# Reading a nanobody interface on a (2Fe-2S)-binding protein, edit by edit

The surface covered here is a mixed one: an exposed strand edge, a loop rich in acidic and proline residues, and a helix that shows both greasy and acidic side chains. The target is a (2Fe-2S)-binding protein from a Deltaproteobacteria bacterium, possibly one domain of a longer chain. Proteins of this kind hold an iron-sulfur cluster, usually through cysteines. The binder is a nanobody, a single antibody domain that makes contact mostly through three loops, CDR1 to CDR3.

Nothing here has been measured at the bench: the structures and the effects on binding are all computed.

Target sequence: MPVRFHFPDGQECEVESYSQLNLLAHAQIAERSVQSRCGGHRECGTCRVRIESGKVNEPSAEELELLHRAGAAPGMRLACQVFPESADPAGQPVVVRVPGEKFVDARGKSRR

Starting nanobody sequence: EVQLVESGGGLVQAGGSLRLSCVASGITFSNSAKAWYRQPPGNERDWVATIKKERTLLADSVKGRFTVSRDNAKNTLYLQMNSLEPEDTATYYCWDYRNIIWGQGTLVTVSS

Predicted starting complex, target first:
Amino acid sequence: MPVRFHFPDGQECEVESYSQLNLLAHAQIAERSVQSRCGGHRECGTCRVRIESGKVNEPSAEELELLHRAGAAPGMRLACQVFPESADPAGQPVVVRVPGEKFVDARGKSRR
Amino acid sequence: EVQLVESGGGLVQAGGSLRLSCVASGITFSNSAKAWYRQPPGNERDWVATIKKERTLLADSVKGRFTVSRDNAKNTLYLQMNSLEPEDTATYYCWDYRNIIWGQGTLVTVSS
């Protein structure tokens, strides 16, 4: 089961899924990046992505609180908190859409 | 077919109450994170409430007036809306973080 990224420039890439790695790490394996001002510590809310399909972990209450405080669009997740679930090797790929918008760091900066 | 179906919307006077239901079909309803969003006419979808296991999160605008709950035996998510105000007028949608699926919405109109 791969992780498939759709980037805002129209590029796609696939990497083999690793359930112990978050989506920021998967993007790094694909030699791409996803915005993350805090470096993946669930602090800033800037690593927003949309999971279009595939099995991933459920959000923690803490991730949900940060998403809502940051004003994330409906259905978004924080890539630093998302891990693929590899329960079935023949399962559906995890499809991730990386937004083109740059997000404001939620840690004490109220810019929009 | 896998879907979420909202119901219980309608026209109500300010100060009134409604209970919305979201019934899952074609999927196993679980203790996974579920949410209510609403889309006021001409506006974007806004977060209303989230339930994860026994934890509930409510938007500041509805705290003290709305309650989110679920009945896993009936595959149903509920939104109890009390003390309704005209600004609560919107189409209400349920969202399932586990299955990555939206309902089709149910319209709530609150008249003054």

Numbering simply counts along each chain, so it does not follow antibody schemes.

In the starting model, CDR3 does much of the work. The binder's I100 sits against the target's I51 and E52, R98 pairs with E85 and Y97 covers P59 and L64. From CDR2, K52 pairs with E58, R55 lies on A61 and L57 sits on L64 and E65. Binder framework residues Y37, R45 and W102 rest on P74, while W47 meets H68.

Each candidate below is compared with the template, meaning the best design so far.

## I to P at position 100

This CDR3 edit is expected to make a much weaker binder, so the template stays as it is. I100 lies against I51 and E52 of the target, and with P100 the model no longer settles on a reliable placement. A likely reason is that P is smaller and more rigid, and fills the greasy spot less well.

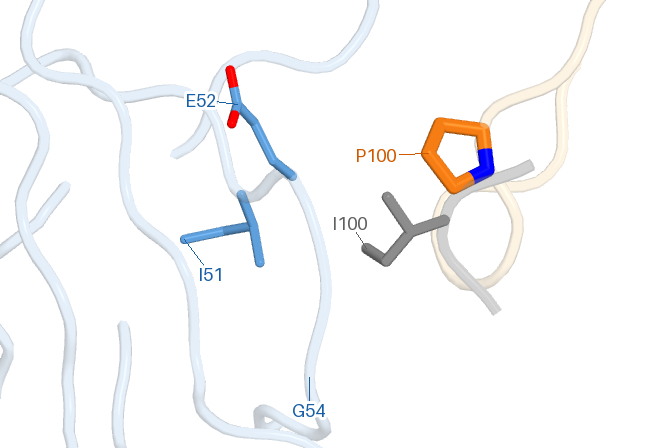
I to P at position 100, with the old side chain in gray, the new one in orange and the target's I51, E52 and G54 in blue. Each close-up shows one of several predicted models, with close polar atoms joined by dashes; only those that persist from model to model count as bonds in the text.

## I to R at position 100

The candidate with R100 is expected to be a stronger binder, and it becomes the template. The side chain still lies on I51 and now also hydrogen-bonds to the target backbone at I51 and G54. R probably suits this spot because it is long and polar at its tip, yet has a greasy stem. The gain comes despite losses elsewhere, including the W47 hydrogen bond to H68 and the K52 bond to the backbone of P59.

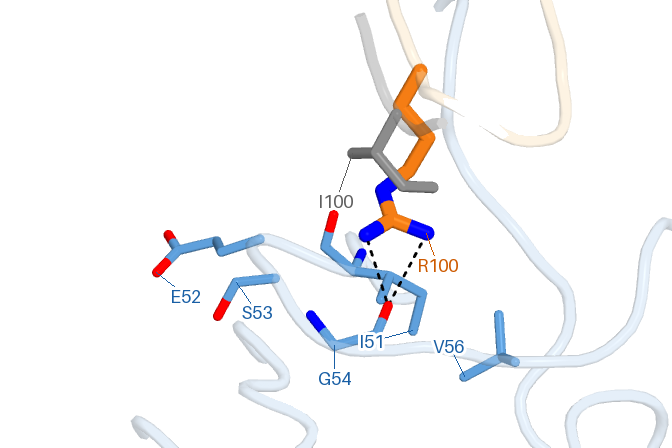
I to R at position 100, near the target's I51, E52, S53, G54 and V56.

## R to L at position 100

L100 is expected to give a weaker binder, and the template keeps R100. L rests on I51 and S53 but gives up both hydrogen bonds to the target backbone. The loss is probably one of polarity, since L can cover the strand but cannot hydrogen-bond through its side chain.

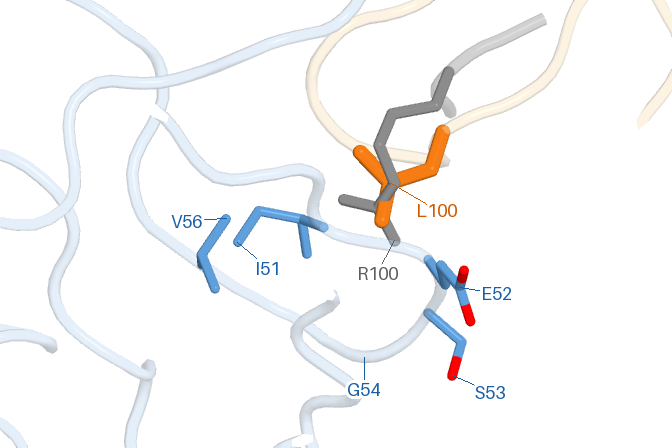
R to L at position 100, near the target's I51, E52, S53, G54 and V56.

## N to Y at position 31

Here the candidate is expected to bind about as well as the template, which is left unchanged. N31, in CDR1, only grazes the target's E58, and Y31 makes no lasting contact at all. With so little at stake before or after, a flat result is unsurprising.

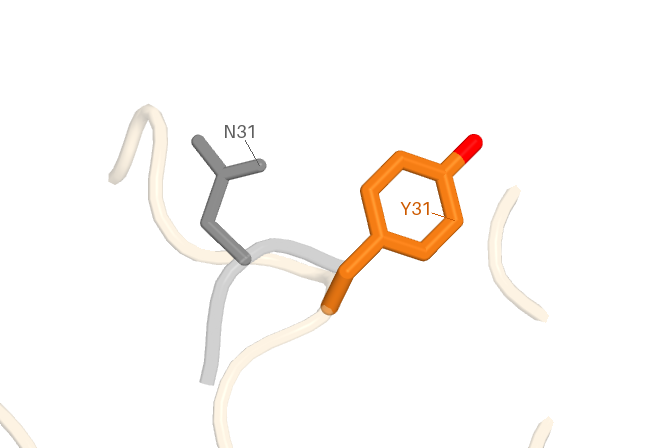
N to Y at position 31, with the old binder laid onto the new pose and no target residue close enough to be drawn.

## R to N at position 100

With N100, the candidate is expected to be a much weaker binder, and it is set aside. The template's R100 covers I51 and bonds to the backbone of I51 and G54, whereas N100 has no trustworthy placement. N is polar but short, so it probably offers neither the reach of R nor the greasy bulk of I.

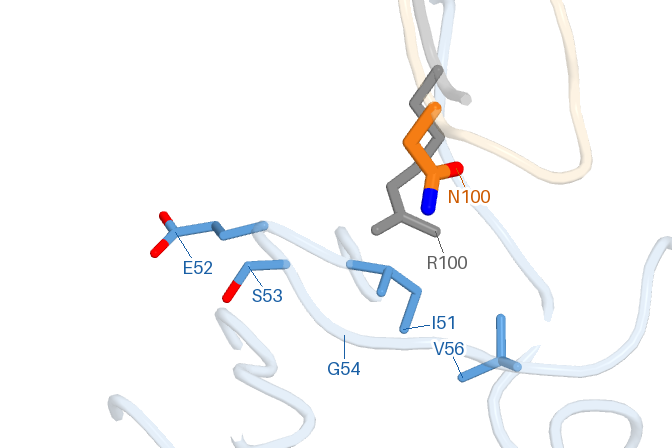
R to N at position 100, near the target's I51, E52, S53, G54 and V56.

## R to N at position 55 and R to Y at position 100

Together these two edits are expected to yield a weaker binder, and neither is kept. In CDR2, R55 lies on A61 and pairs with the acidic E62; N55 holds on to nothing. In CDR3, Y100 covers I51 and S53 and keeps a hydrogen bond to the backbone of G54, but loses the one at I51. The salt bridge from K52 to E58 also disappears. Removing a positive charge beside E62 may well hurt, but the pair does not show which edit matters more.

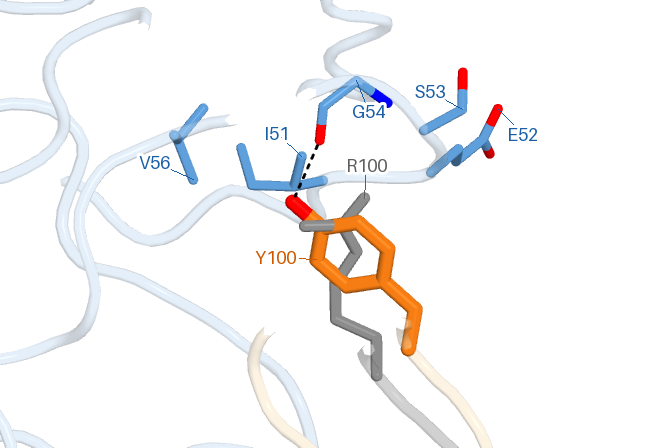
R to Y at position 100, near the target's I51, E52, S53, G54 and V56.

## L to T at position 57 and R to G at position 98

A much weaker binder is expected from this pair, so the template stands. L57, in CDR2, covers A61 and L64 on the helix, while T57 merely grazes E65. R98, in CDR3, forms a salt bridge with E85, and G98 has no side chain to replace it. Greasy cover and a charge pair go at once, which probably explains the size of the drop, though not how it divides between the edits.

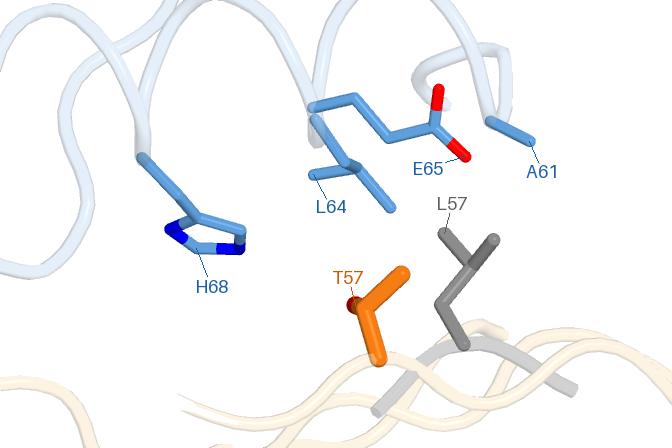
L to T at position 57, near the target's A61, L64, E65 and H68.

## K to T at position 52 and R to Y at position 98

This candidate is expected to be a stronger binder, and both edits pass into the template. K52 gives up its salt bridge with E58, and T52 rests on A61 instead. R98 gives up its salt bridge with E85, and Y98 lies on E58 and E85 while hydrogen-bonding to E85. Y can pair a broad aromatic face with a polar tip, which may offset the lost charge. The contacts alone do not fully explain the gain, since L57 also loses its hold on A61 and L64, and the pair gives neither edit separate credit.

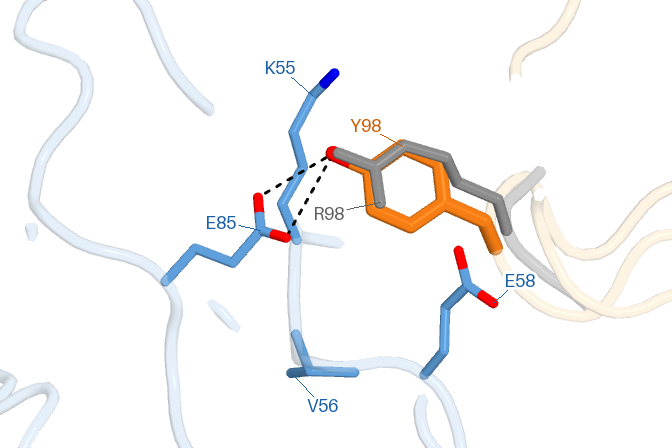
R to Y at position 98, near the target's K55, V56, E58 and E85.

## E to D at position 54 and Y to R at position 98

No real change in binding is expected, and the template keeps E54 and Y98. E54, in CDR2, sits near the target's E62, an unfavorable meeting of like charges; D54 is shorter and has no lasting contact. R98 forms salt bridges with E58 and E85 in place of the Y98 contacts. Charge pairing and aromatic cover seem to be interchangeable here.

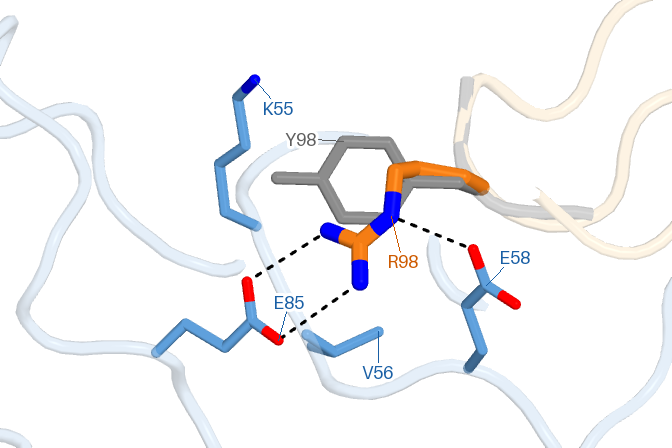
Y to R at position 98, near the target's K55, V56, E58 and E85.

## L to W at position 57 and Y to F at position 98

The result is expected to be a much weaker binder, and the template is untouched. L57 rests on E65, and Y98 covers E58 and E85 with a hydrogen bond to E85. Neither W57 nor F98 can be placed reliably. W may be too large for its spot, and F lacks the hydroxyl of Y, but the two effects cannot be separated.

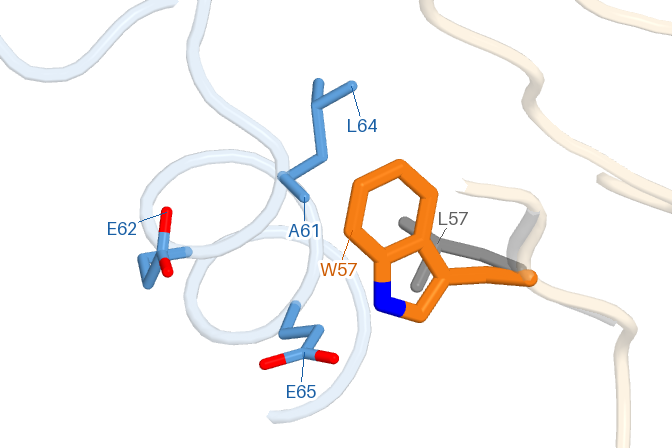
L to W at position 57, with the variant laid onto the earlier design's pose, near the target's A61, E62, L64 and E65.

## R to G at position 55 and Y to R at position 97

Binding is expected to be much weaker with these edits, so they are not carried forward. R55 lies on A61 and forms salt bridges with E62 and E65, all of which G55 is unable to make. Y97, in CDR3, covers P59 and L64, a greasy surface that probably suits an aromatic ring better than a charged R. No reliable placement remains for either new residue, and the blame cannot be divided.

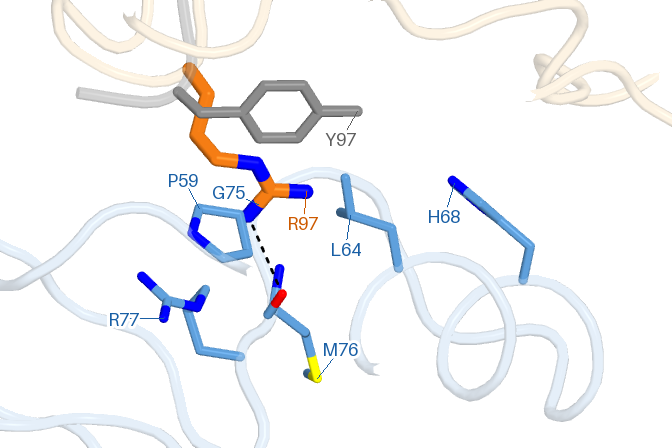
Y to R at position 97, near the target's P59, L64, H68, G75, M76 and R77.

## S to G at position 32

The candidate is expected to match the template, which keeps S32. This CDR1 residue grazes E58 both before and after the edit. S is small and gives little to the interface, so removing its side chain probably costs little.

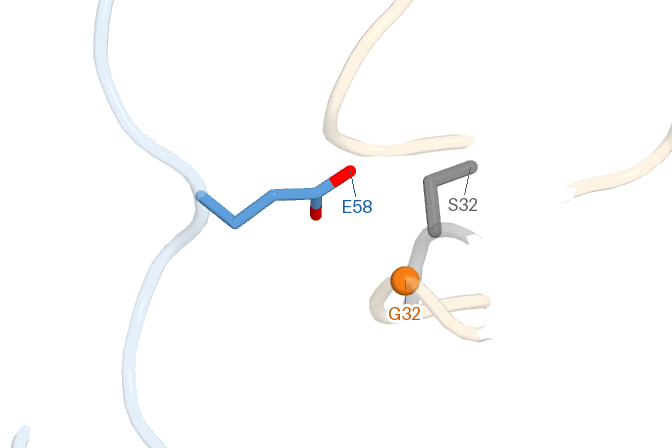
S to G at position 32, near the target's E58.

## R to I at position 100

I100 is expected to bind about as well as R100 in this template, which stays the same. The edit trades hydrogen bonds to the backbone of I51 and G54 for greasy cover of I51 and E52. Contacts also appear elsewhere, such as T50 to H68 and A33 to P59, and may make up the difference. R was ahead of I in the earlier template, so its advantage seems to depend on the surroundings.

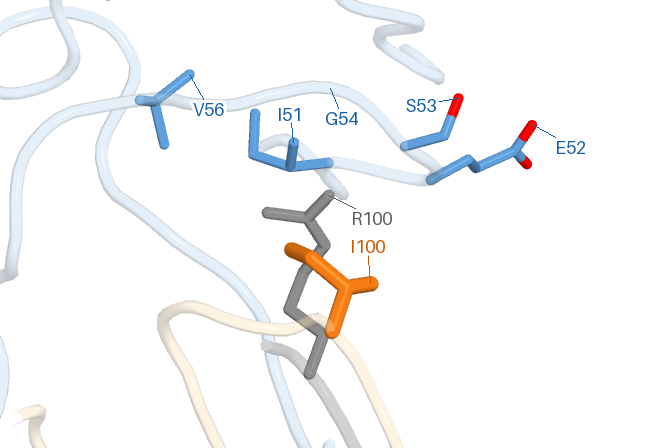
R to I at position 100, near the target's I51, E52, S53, G54 and V56.

## Y to R at position 98

Alone, this edit is expected to leave binding about level, and Y98 remains in the template. R98 lies on E58 and forms a salt bridge with it, while the Y98 contacts with E85 are lost. Both side chains can satisfy an acidic neighbor, one by charge and the other by a hydrogen bond.

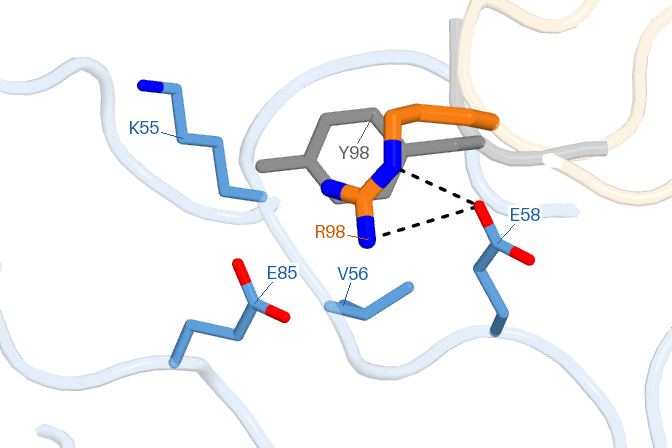
Y to R at position 98, near the target's K55, V56, E58 and E85.

## T to V at position 50

V50 is expected to perform much like T50, so nothing changes in the template. Either residue, in CDR2, only brushes L64 and H68. The two are close in size, and the hydroxyl of T makes no steady bond in this template.

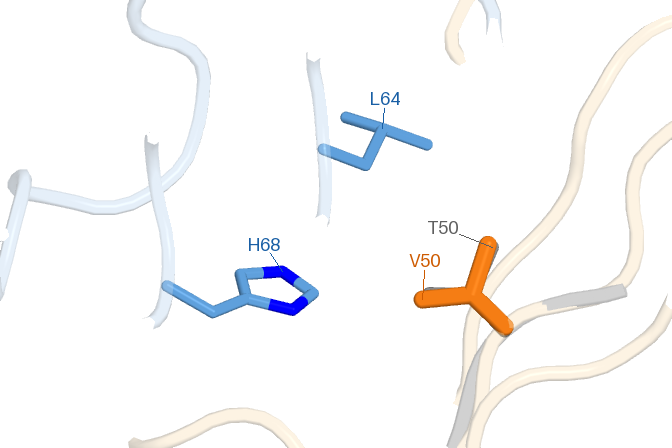
T to V at position 50, near the target's L64 and H68.

## E to D at position 54

On its own, D54 is expected to be neither better nor worse than E54, and the template is kept. The shorter side chain no longer sits close to the like-charged E62, but it finds no new partner. Easing that repulsion appears to be worth little.

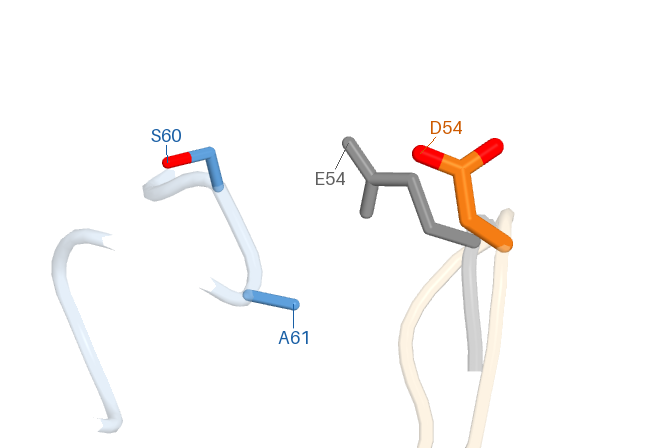
E to D at position 54, near the target's S60 and A61.

## S to K at position 32

K32 is expected to make a stronger binder, and it enters the template. Where S32 only grazes E58, K32 lies firmly against it. The likely reason is a longer side chain with a positive charge beside an acidic residue, although the model shows close packing rather than a defined salt bridge.

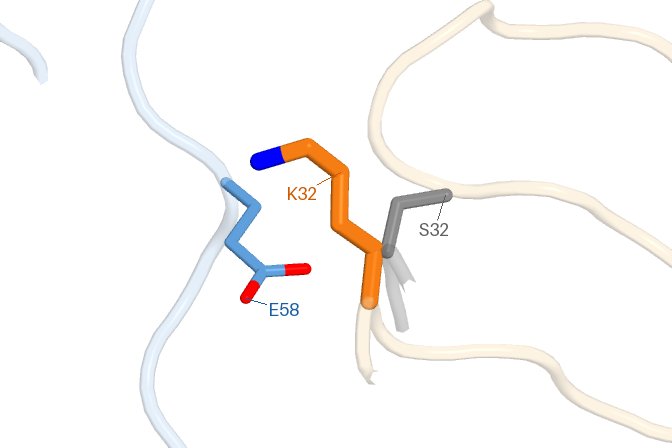
S to K at position 32, near the target's E58.

## The best design

The best design carries K32, T52, Y98 and R100, and is expected to be a much stronger binder than the starting nanobody.

Final nanobody sequence: EVQLVESGGGLVQAGGSLRLSCVASGITFSNKAKAWYRQPPGNERDWVATITKERTLLADSVKGRFTVSRDNAKNTLYLQMNSLEPEDTATYYCWDYYNRIWGQGTLVTVSS

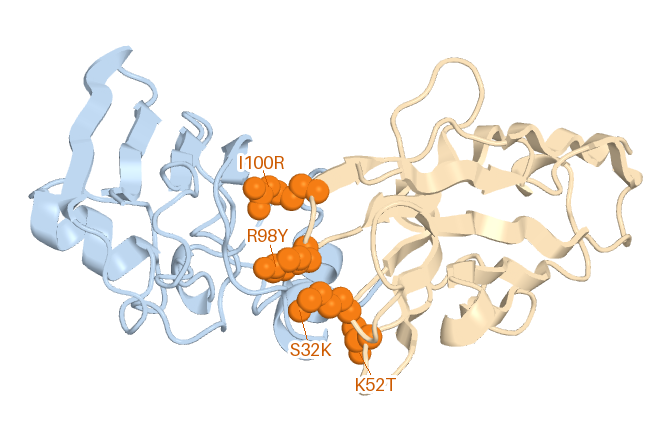
The whole final complex, with the target in pale blue, the binder in pale orange and the side chains that differ from the start as orange spheres.

## What this target wants from a binder

At binder position 100, the predictions favor a side chain that covers I51, either a long R that also reaches the target backbone or a greasy I. R is ahead of I in one template and level in another. L falls behind R, P and N do much worse, and Y is weaker in a pair with N55.

The acidic residues E58, E62, E65 and E85 favor positive or hydrogen-bonding partners. K32 beats S32 beside E58, and Y98 and R98 come out level. R55 faces E62 and E65, and both candidates that lose it are weaker, though each carries a second edit.

The greasy surface around P59, A61 and L64 appears to favor L57 and Y97. Replacing L57 with T or W, or Y97 with R, goes with a much weaker prediction, but always alongside another edit. T52 is favored only together with Y98.

Positions 31, 50 and 54 tolerate the edits tried. A33, Y37, W47, W95 and W102 also touch the target but are never varied, so their importance is untested. On these predictions, the things to avoid are a short or rigid residue at 100 and, with less certainty, the loss of R55, L57 or Y97.